Design review of a minibinder against a DUF4065 domain-containing protein

Target, a DUF4065 domain-containing protein from the Terrabacteria group (possibly one domain of it): MPKVMFEYGLEPALNALAYLQQRVSGLTRLKAFKLLYLADKRHLELYGRPITGDRYVAMQNGPVPSNAYDYVTKEIGGGKDLPHFDEPDLEMFSDSEQEVLDEIISKYGRRGASALVELSHDSVWQRAWEEAEAKGKGSEPIPWERIIEHLVNGSDILMALLDD

Starting binder, 88 residues: MEYRDLSREENEEVAREILERIFEKLKDKVPEELYEESREKVLKEALKVVKRGFEHPELVLRRFVKFAFIPNPEAYSAVLEVLRELDR

In silico complex, binder last:
């Protein structure tokens, strides 16, 4: 499987968290990370790129954007809360990114955390989680090429990304 | 602030120059209506995204162009030809 890389900026991931926090009532850390995964996957499916480009890892409760996770943990420690985010910088989002975030909020924002965890336990997560368990670890990286391969149009996306 | 740091406005200016160079070479190789629509959409989306500051903005911008034309196989082939020409 050829490797796929997207440039990651912590700023876009935090901006997406700010966007979600403003629009999703009672947003927990767990819900936020699952909503980001769903949004990144959806935008990749529709537009050939993720919104955040974070590095996803498989944990017991589904895929986690690792840099966003590390930032949140560093800021306020463990637990279920998010730090307070200021107003999102909407100029940092393209129209398609806002469209997808709004779609994900509309479709999944009122779902409970356990429902989002189950939804995020896709075949890509399951493969990586089994690898983590076999190694006795709490997480295992989920490469972007595996996420792309899982998508209905994954071959077309890979073709365009690898023809750089 | 170090004078070597690029501002959001500088990132946008660099991106516009790269995209305009690509679209200039592409203009006569795809149908005019598809060209105008795609150019408008790519510029609008990409100029917002590059404000993030990328290490390799040309790679990011080339992907924007490729994905804009991928639904039209003849246009997509023209994009690939233009991008390979620019690699010189």

The site had two main parts. Binder helix 2 and the start of the following loop lay along an acidic stretch of the target, from Glu91 to Glu97. Binder helix 3 covered a more hydrophobic patch formed by target Gly48, Ile157, Ala160 and Leu161 and bordered by Asp163 and Asp164. Target Arg49 touched both helices, and the binder loop joining them met target Glu7. All structures and binding effects described here were computed rather than measured, so however plausible, they remain predictions.

1. E45D/F54L shortened an acid in helix 2 and removed an aromatic ring from the loop. Binder Glu45 had formed a salt bridge with target Arg49 and hydrogen bonds with Ser94, Ser96 and nearby backbone; binder Phe54 had rested on target Glu7. For this variant, predicted binding improved, and it became the current lead. Asp45 lost the salt bridge but still bonded to target Ser96 and the Asp95 backbone, while Leu54 stayed on Glu7. New packing elsewhere, including binder Phe67 against target Tyr47, suggested a closer fit, though neither mutation could be credited alone.

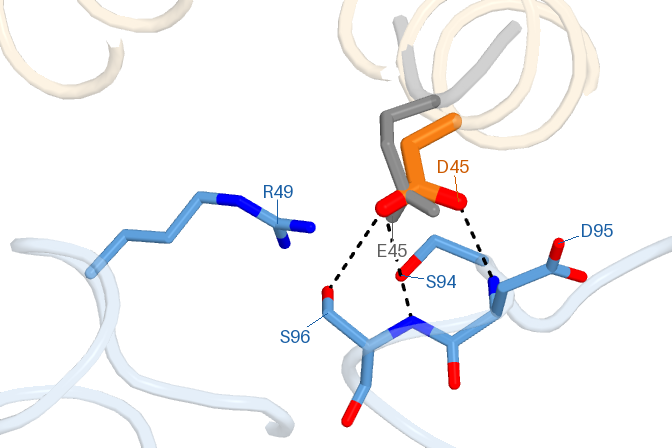
E45D beside target Arg49, Ser94, Asp95 and Ser96, with the old side chain gray, the new one orange and target residues blue. The close-ups each come from a single predicted structure, whose polar contacts are dashed; the text counts only contacts that most of the models share.

2. K48R/L59I made two conservative exchanges. Binder Lys48 had lain against target Phe93 and Ser94 and paired with Asp95; binder Leu59 had touched target Asp164. Predicted affinity went down sharply, and the current lead stayed. Arg48 bonded to the backbone of target Leu90 and Phe93 instead of pairing with Asp95, Ile59 made no lasting contact, and the binder loop lost contacts with target Glu7. The loosened loop may have mattered as much as the missing salt bridge.

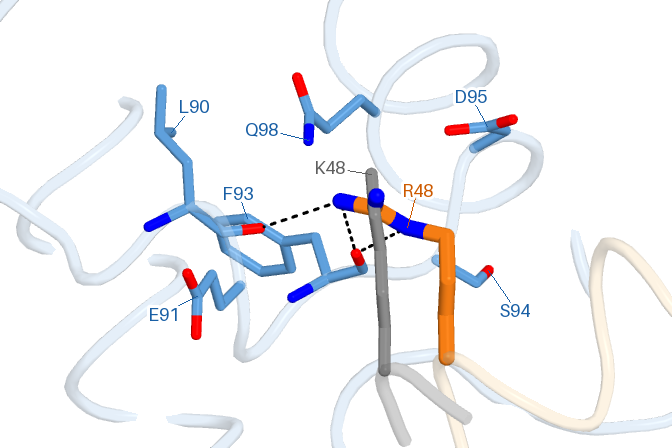
K48R with target Leu90, Phe93, Ser94 and Asp95.

3. K48Y/K66H replaced two binder lysines with rings. Lys48 had paired with target Asp95, while Lys66 had paired with target Asp164 and bonded to the Ala160 backbone. Modelled affinity for the target worsened greatly, and the variant was dropped. It could not be placed reliably on the target, so its contacts were unknown. Removing two positive charges that faced acidic residues was a plausible cause.

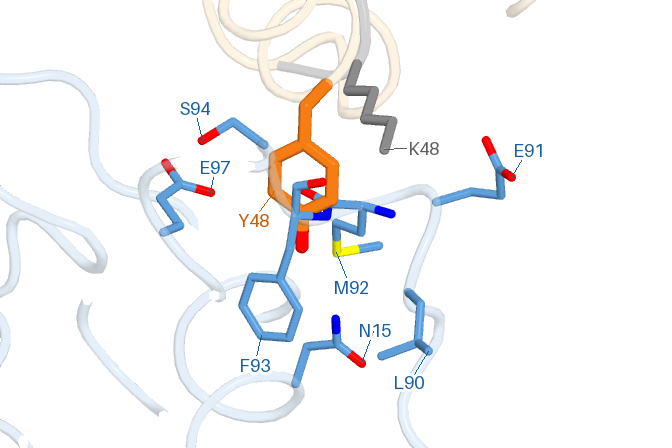
K48Y, overlaid on the current lead's pose, near target Glu91, Met92, Phe93 and Ser94.

4. V49W/V60Y enlarged two binder valines. Val49 had only grazed target Arg49, Ser94 and Glu97, and Val60 had touched target Glu7. Binding was predicted to deteriorate, so neither mutation was kept. Trp49 reached target Glu7 and Arg49, while Tyr60 lay against target Phe6 and Glu7 and bonded to the latter's backbone. These added contacts did not explain the loss, although large rings may have shielded charged target groups from water at a cost.

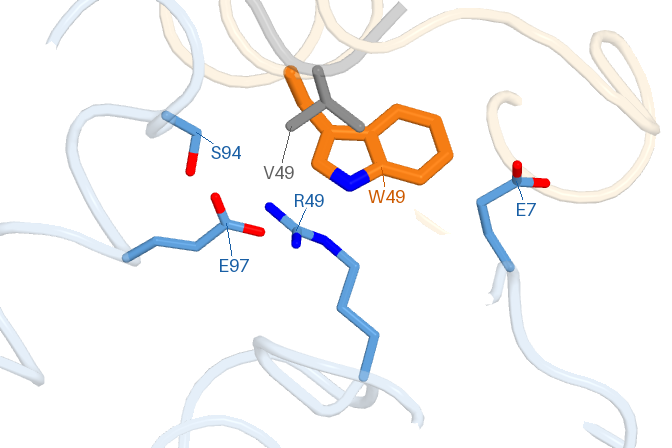
V49W among target Glu7, Arg49, Ser94 and Glu97.

5. D45E/F64Q restored the original glutamate and made a helix 3 position polar. Binder Asp45 had engaged target Ser94, Asp95 and Ser96, and binder Phe64 had leaned on target Arg49. Predicted affinity went down, leaving the current lead in place. Glu45 bonded to both serines and Gln64 still touched Arg49, but binder Lys44, Val60 and Phe67 each lost some packing. The result fitted a preference for aspartate at position 45, though the glutamine could equally have been responsible.

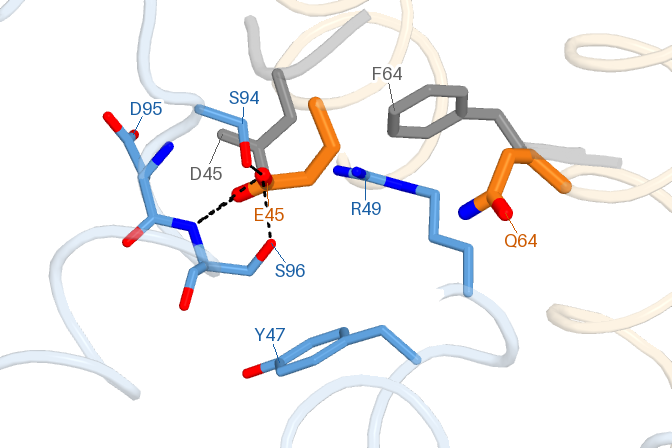
D45E/F64Q with target Tyr47, Arg49, Ser94, Asp95 and Ser96.

6. R63M/F67Y altered the face of helix 3. Binder Arg63 had bonded to the target Met5 backbone, lain on Leu161 and paired with Asp164; binder Phe67 had covered target Tyr47, Gly48, Ile157, Ala160 and Leu161. Computed affinity worsened greatly, and the variant was set aside. Met63 packed against target Gly48, Ala160 and Leu161, while Tyr67 left Ile157, Ala160 and Leu161 and bonded to the backbone of target Glu45. The binder shifted and its loop lost contacts with target Glu7. Either the missing arginine or the added hydroxyl could have displaced it.

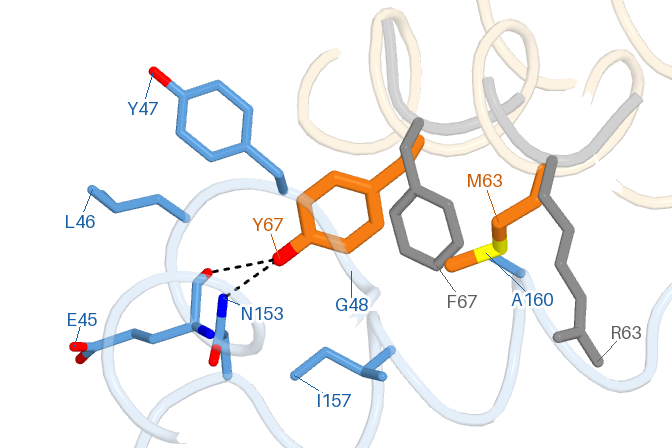
R63M/F67Y near target Glu45, Tyr47, Gly48, Ile157 and Ala160.

7. R63Y/K66T replaced binder Arg63 and Lys66, both of which had formed salt bridges with target Asp164. For this variant, predicted binding deteriorated severely, and the current lead was retained. Tyr63 touched target Arg49 and Leu161, and Thr66 touched target Ala160, but the binder moved and its loop again lost backbone hydrogen bonds to target Glu7. Neutral packing apparently could not replace the long, basic side chains that had positioned helix 3.

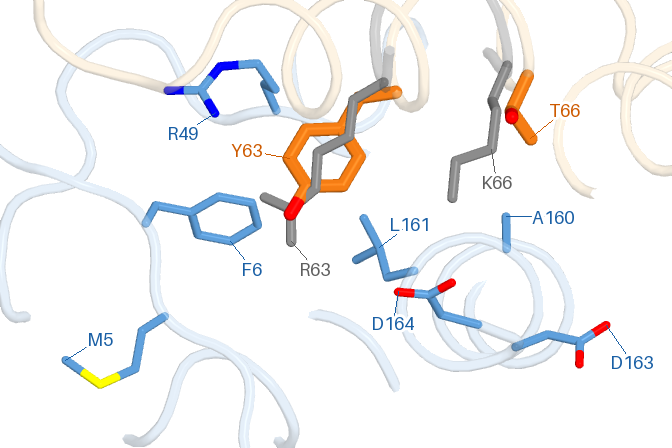
R63Y/K66T with target Arg49, Ala160, Leu161 and Asp164.

8. E55I/L80I introduced isoleucine in the loop and in helix 4. Binder Glu55 had bonded through its backbone to target Glu7, despite their like charges; binder Leu80 had only brushed target Asp163. Predicted affinity went down, and both mutations were discarded. Ile55 kept the backbone bond and added packing on Glu7, while Ile80 remained marginal. Removing a repulsion might have been expected to help, and the contacts left the decline unexplained.

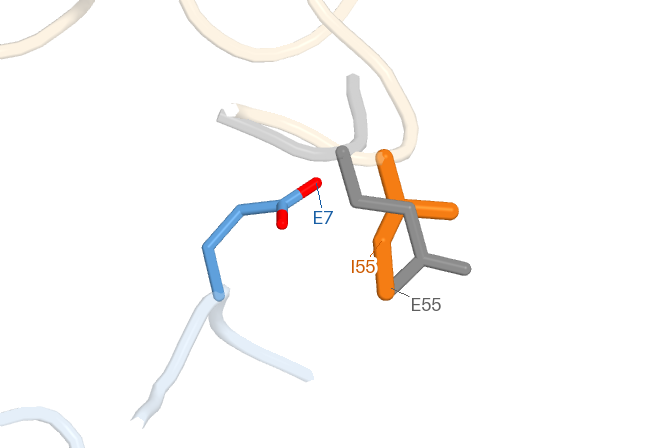
E55I next to target Glu7.

9. K48F/V49Y placed adjacent aromatics on helix 2. Binder Lys48 had paired with target Asp95, and binder Val49 had scarcely reached target Arg49, Ser94 and Glu97. Modelled affinity worsened greatly, so the current lead stood. Phe48 lay against target Met92, Phe93 and Ser94, and Tyr49 hydrogen-bonded to target Ser94 and Glu97. However, the salt bridge was gone, as was the bond from binder Asp45 to the target Asp95 backbone. The extra bulk probably disturbed this polar network.

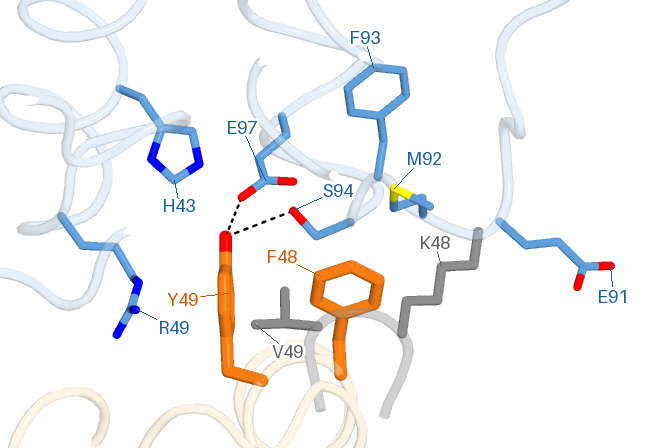
K48F/V49Y among target Arg49, Met92, Phe93, Ser94 and Glu97.

10. R8N/R63S exchanged two binder arginines for small polar residues. Arg8, in helix 1, had paired with target Glu11, and Arg63 had linked target Met5, Leu161 and Asp164. Binding was predicted to deteriorate sharply, and the variant was dropped. Asn8 had no stable partner, Ser63 hardly reached the target, and binder Phe67 lost contact with target Leu161. A third large loss on replacing Arg63 implicated that residue, although it had never been changed alone.

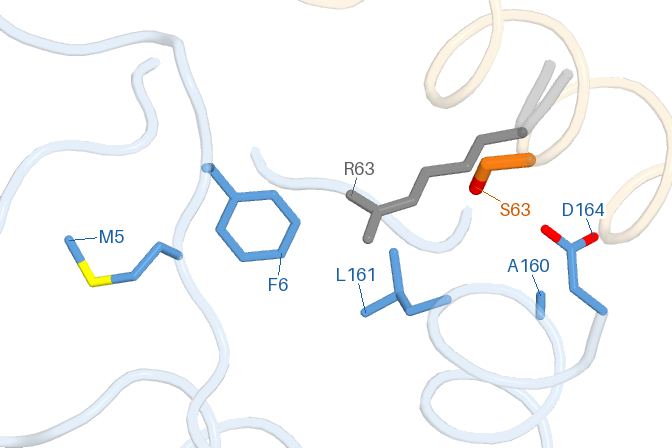
R63S with target Met5, Ala160, Leu161 and Asp164.

11. K51R/F64M changed binder Lys51 in helix 2, which had paired with target Glu91, and binder Phe64, which had rested on target Arg49. Predicted affinity went up, and this variant became the current lead. Arg51 kept the salt bridge, while Met64 only skimmed Arg49. Binder Asp45 now paired with target Arg49 and bonded to Ser94, and binder Val49 also settled against that arginine. Removing the ring may have freed target Arg49 for these partners, but the two mutations' effects could not be separated.

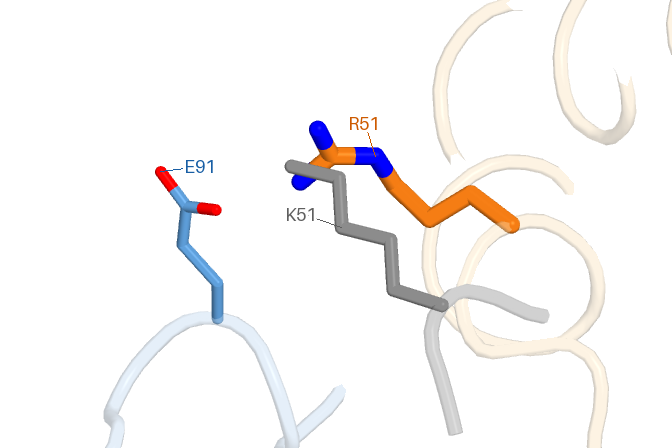
K51R beside target Glu91.

12. K44M/K48R replaced two helix 2 lysines. Binder Lys44 had made only marginal contact with target Asp95, whereas binder Lys48 had paired with it and touched Ser94. Computed affinity was roughly maintained, and the current lead was unchanged. Met44 remained peripheral, and Arg48 touched target Ser94 without the salt bridge. That bridge therefore seemed dispensable here, hinting that the loss in variant 2 owed more to L59I or to the different background.

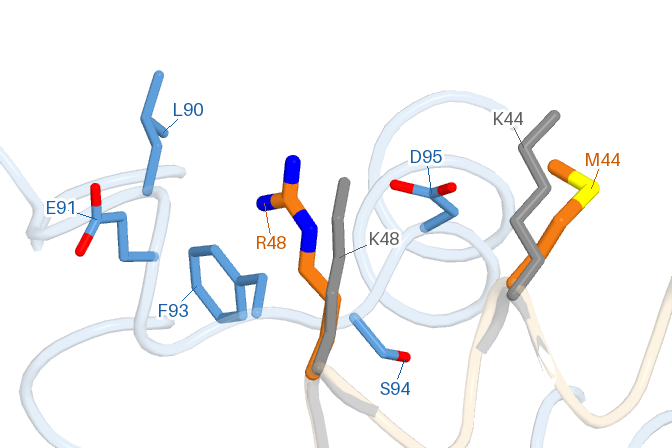
K44M/K48R near target Phe93, Ser94 and Asp95.

13. L47P/I70V put proline in helix 2 and trimmed a side chain in helix 3. Binder Leu47 had made no consistent target contact, and binder Ile70 had lain on target Asp156 and Met159. For this variant, predicted binding improved, making it the current lead. Pro47 stayed off the target and Val70 kept both contacts. Binder Arg51 gained a bond to the target Phe93 backbone and binder Tyr76 met target Asp163, although binder Arg52 lost its bonds to target Met92 and Glu97. Proline tends to bend helices and may have adjusted the fit, but so might the smaller valine.

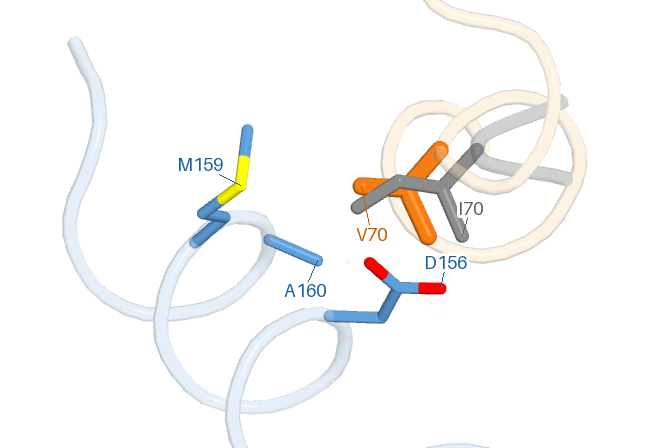
I70V with target Asp156, Met159 and Ala160.

14. E55R/F67H reversed a loop charge and made a helix 3 ring more polar. Binder Glu55 had bonded through its backbone to target Glu7; binder Phe67 had covered target Leu46, Tyr47, Gly48, Ile157 and Ala160. Predicted affinity went down steeply, and neither mutation was kept. No dependable bound arrangement emerged. Histidine was probably a poor match for the hydrophobic patch, though a contribution from Arg55 could not be excluded.

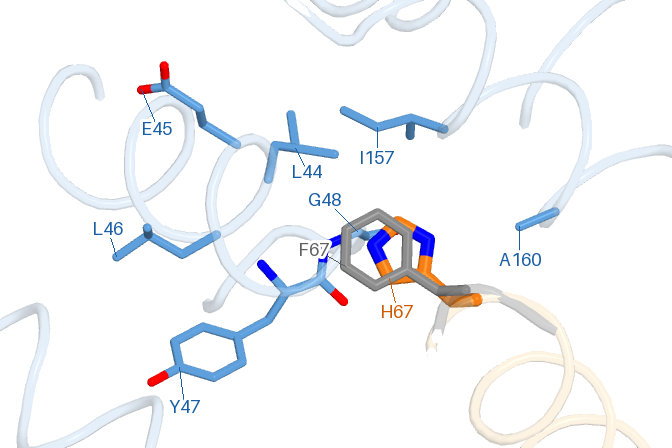
F67H, overlaid on the current lead's pose, near target Leu46, Tyr47, Gly48, Ile157 and Ala160.

15. D45F/K48A made two helix 2 positions nonpolar. Binder Asp45 had paired with target Arg49 and hydrogen-bonded along Ser94 to Ser96, and binder Lys48 had paired with target Asp95. Modelled affinity worsened greatly, and the current lead stayed. Both new side chains made only glancing contact, and the binder shifted. Since variant 12 had tolerated losing the Lys48 salt bridge, the loss of the Asp45 network was the likelier cause, though alanine also gave up packing.

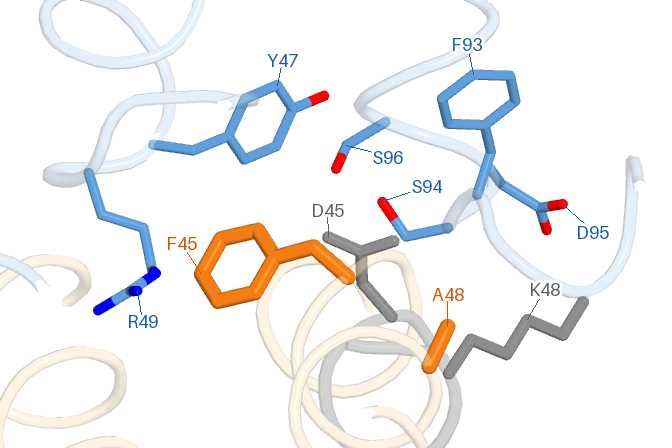
D45F/K48A with target Arg49, Ser94, Asp95 and Ser96.

16. R51S/F67H altered both main parts of the interface. Binder Arg51 had bonded to the backbone of target Glu91 and Phe93, and binder Phe67 had occupied the patch around target Gly48 and Ile157. Binding was predicted to deteriorate severely, and the variant was discarded. Ser51 found no steady partner, and His67 kept target Tyr47, Gly48 and Ile157 but lost Leu46 and Ala160. This again suggested a preference for phenylalanine, although losing the arginine's bonds may also have counted.

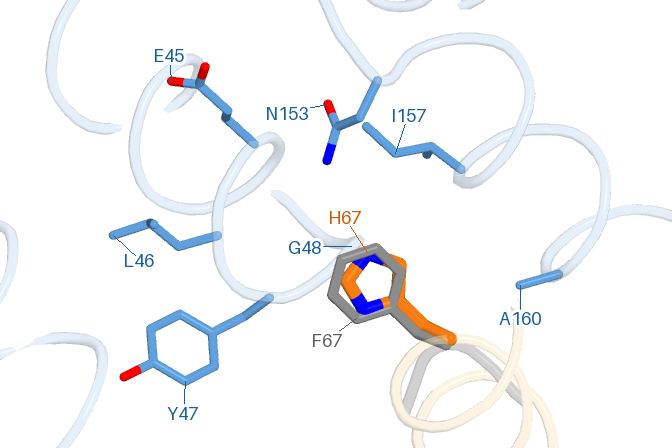
F67H among target Leu46, Tyr47, Gly48, Ile157 and Ala160.

The best design overall was variant 13, carrying E45D/L47P/K51R/F54L/F64M/I70V. It was predicted to bind far better than the starting design, and its interface was modelled with confidence.

Final binder: MEYRDLSREENEEVAREILERIFEKLKDKVPEELYEESREKVLKDAPKVVRRGLEHPELVLRRMVKFAFVPNPEAYSAVLEVLRELDR

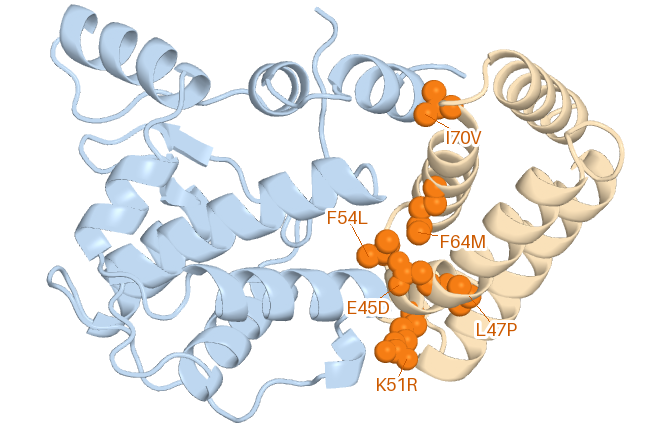
The final complex, with the target pale blue, the binder pale orange and side chains that differ from the start as orange spheres.

The predictions favored a binder that combined a hydrophobic anchor with a polar network. On helix 3, that meant phenylalanine at position 67 against target Leu46 to Gly48, Ile157 and Ala160, supported by long, basic side chains at 63 and 66. In the final model, these two bonded to target backbone between Ala160 and Asp163, while binder Val70 and Tyr76 extended the packing to target Met159. On helix 2, the preferred arrangement had aspartate at 45 joining target Arg49 to Ser94 and Ser96, lysine or possibly arginine at 48, and arginine at 51 beside target Glu91. The binder loop held target Glu7 through backbone hydrogen bonds from positions 55 and 56.

Because mutations came in pairs, these individual preferences remained inferences. The predictions argued against replacing binder Arg63, putting a more polar ring at 67, or adding aromatic bulk at 45, 48, 49 and 60, even where it created new contacts. They favored mostly modest substitutions that preserved the binder's charges and its hold on both parts of the site.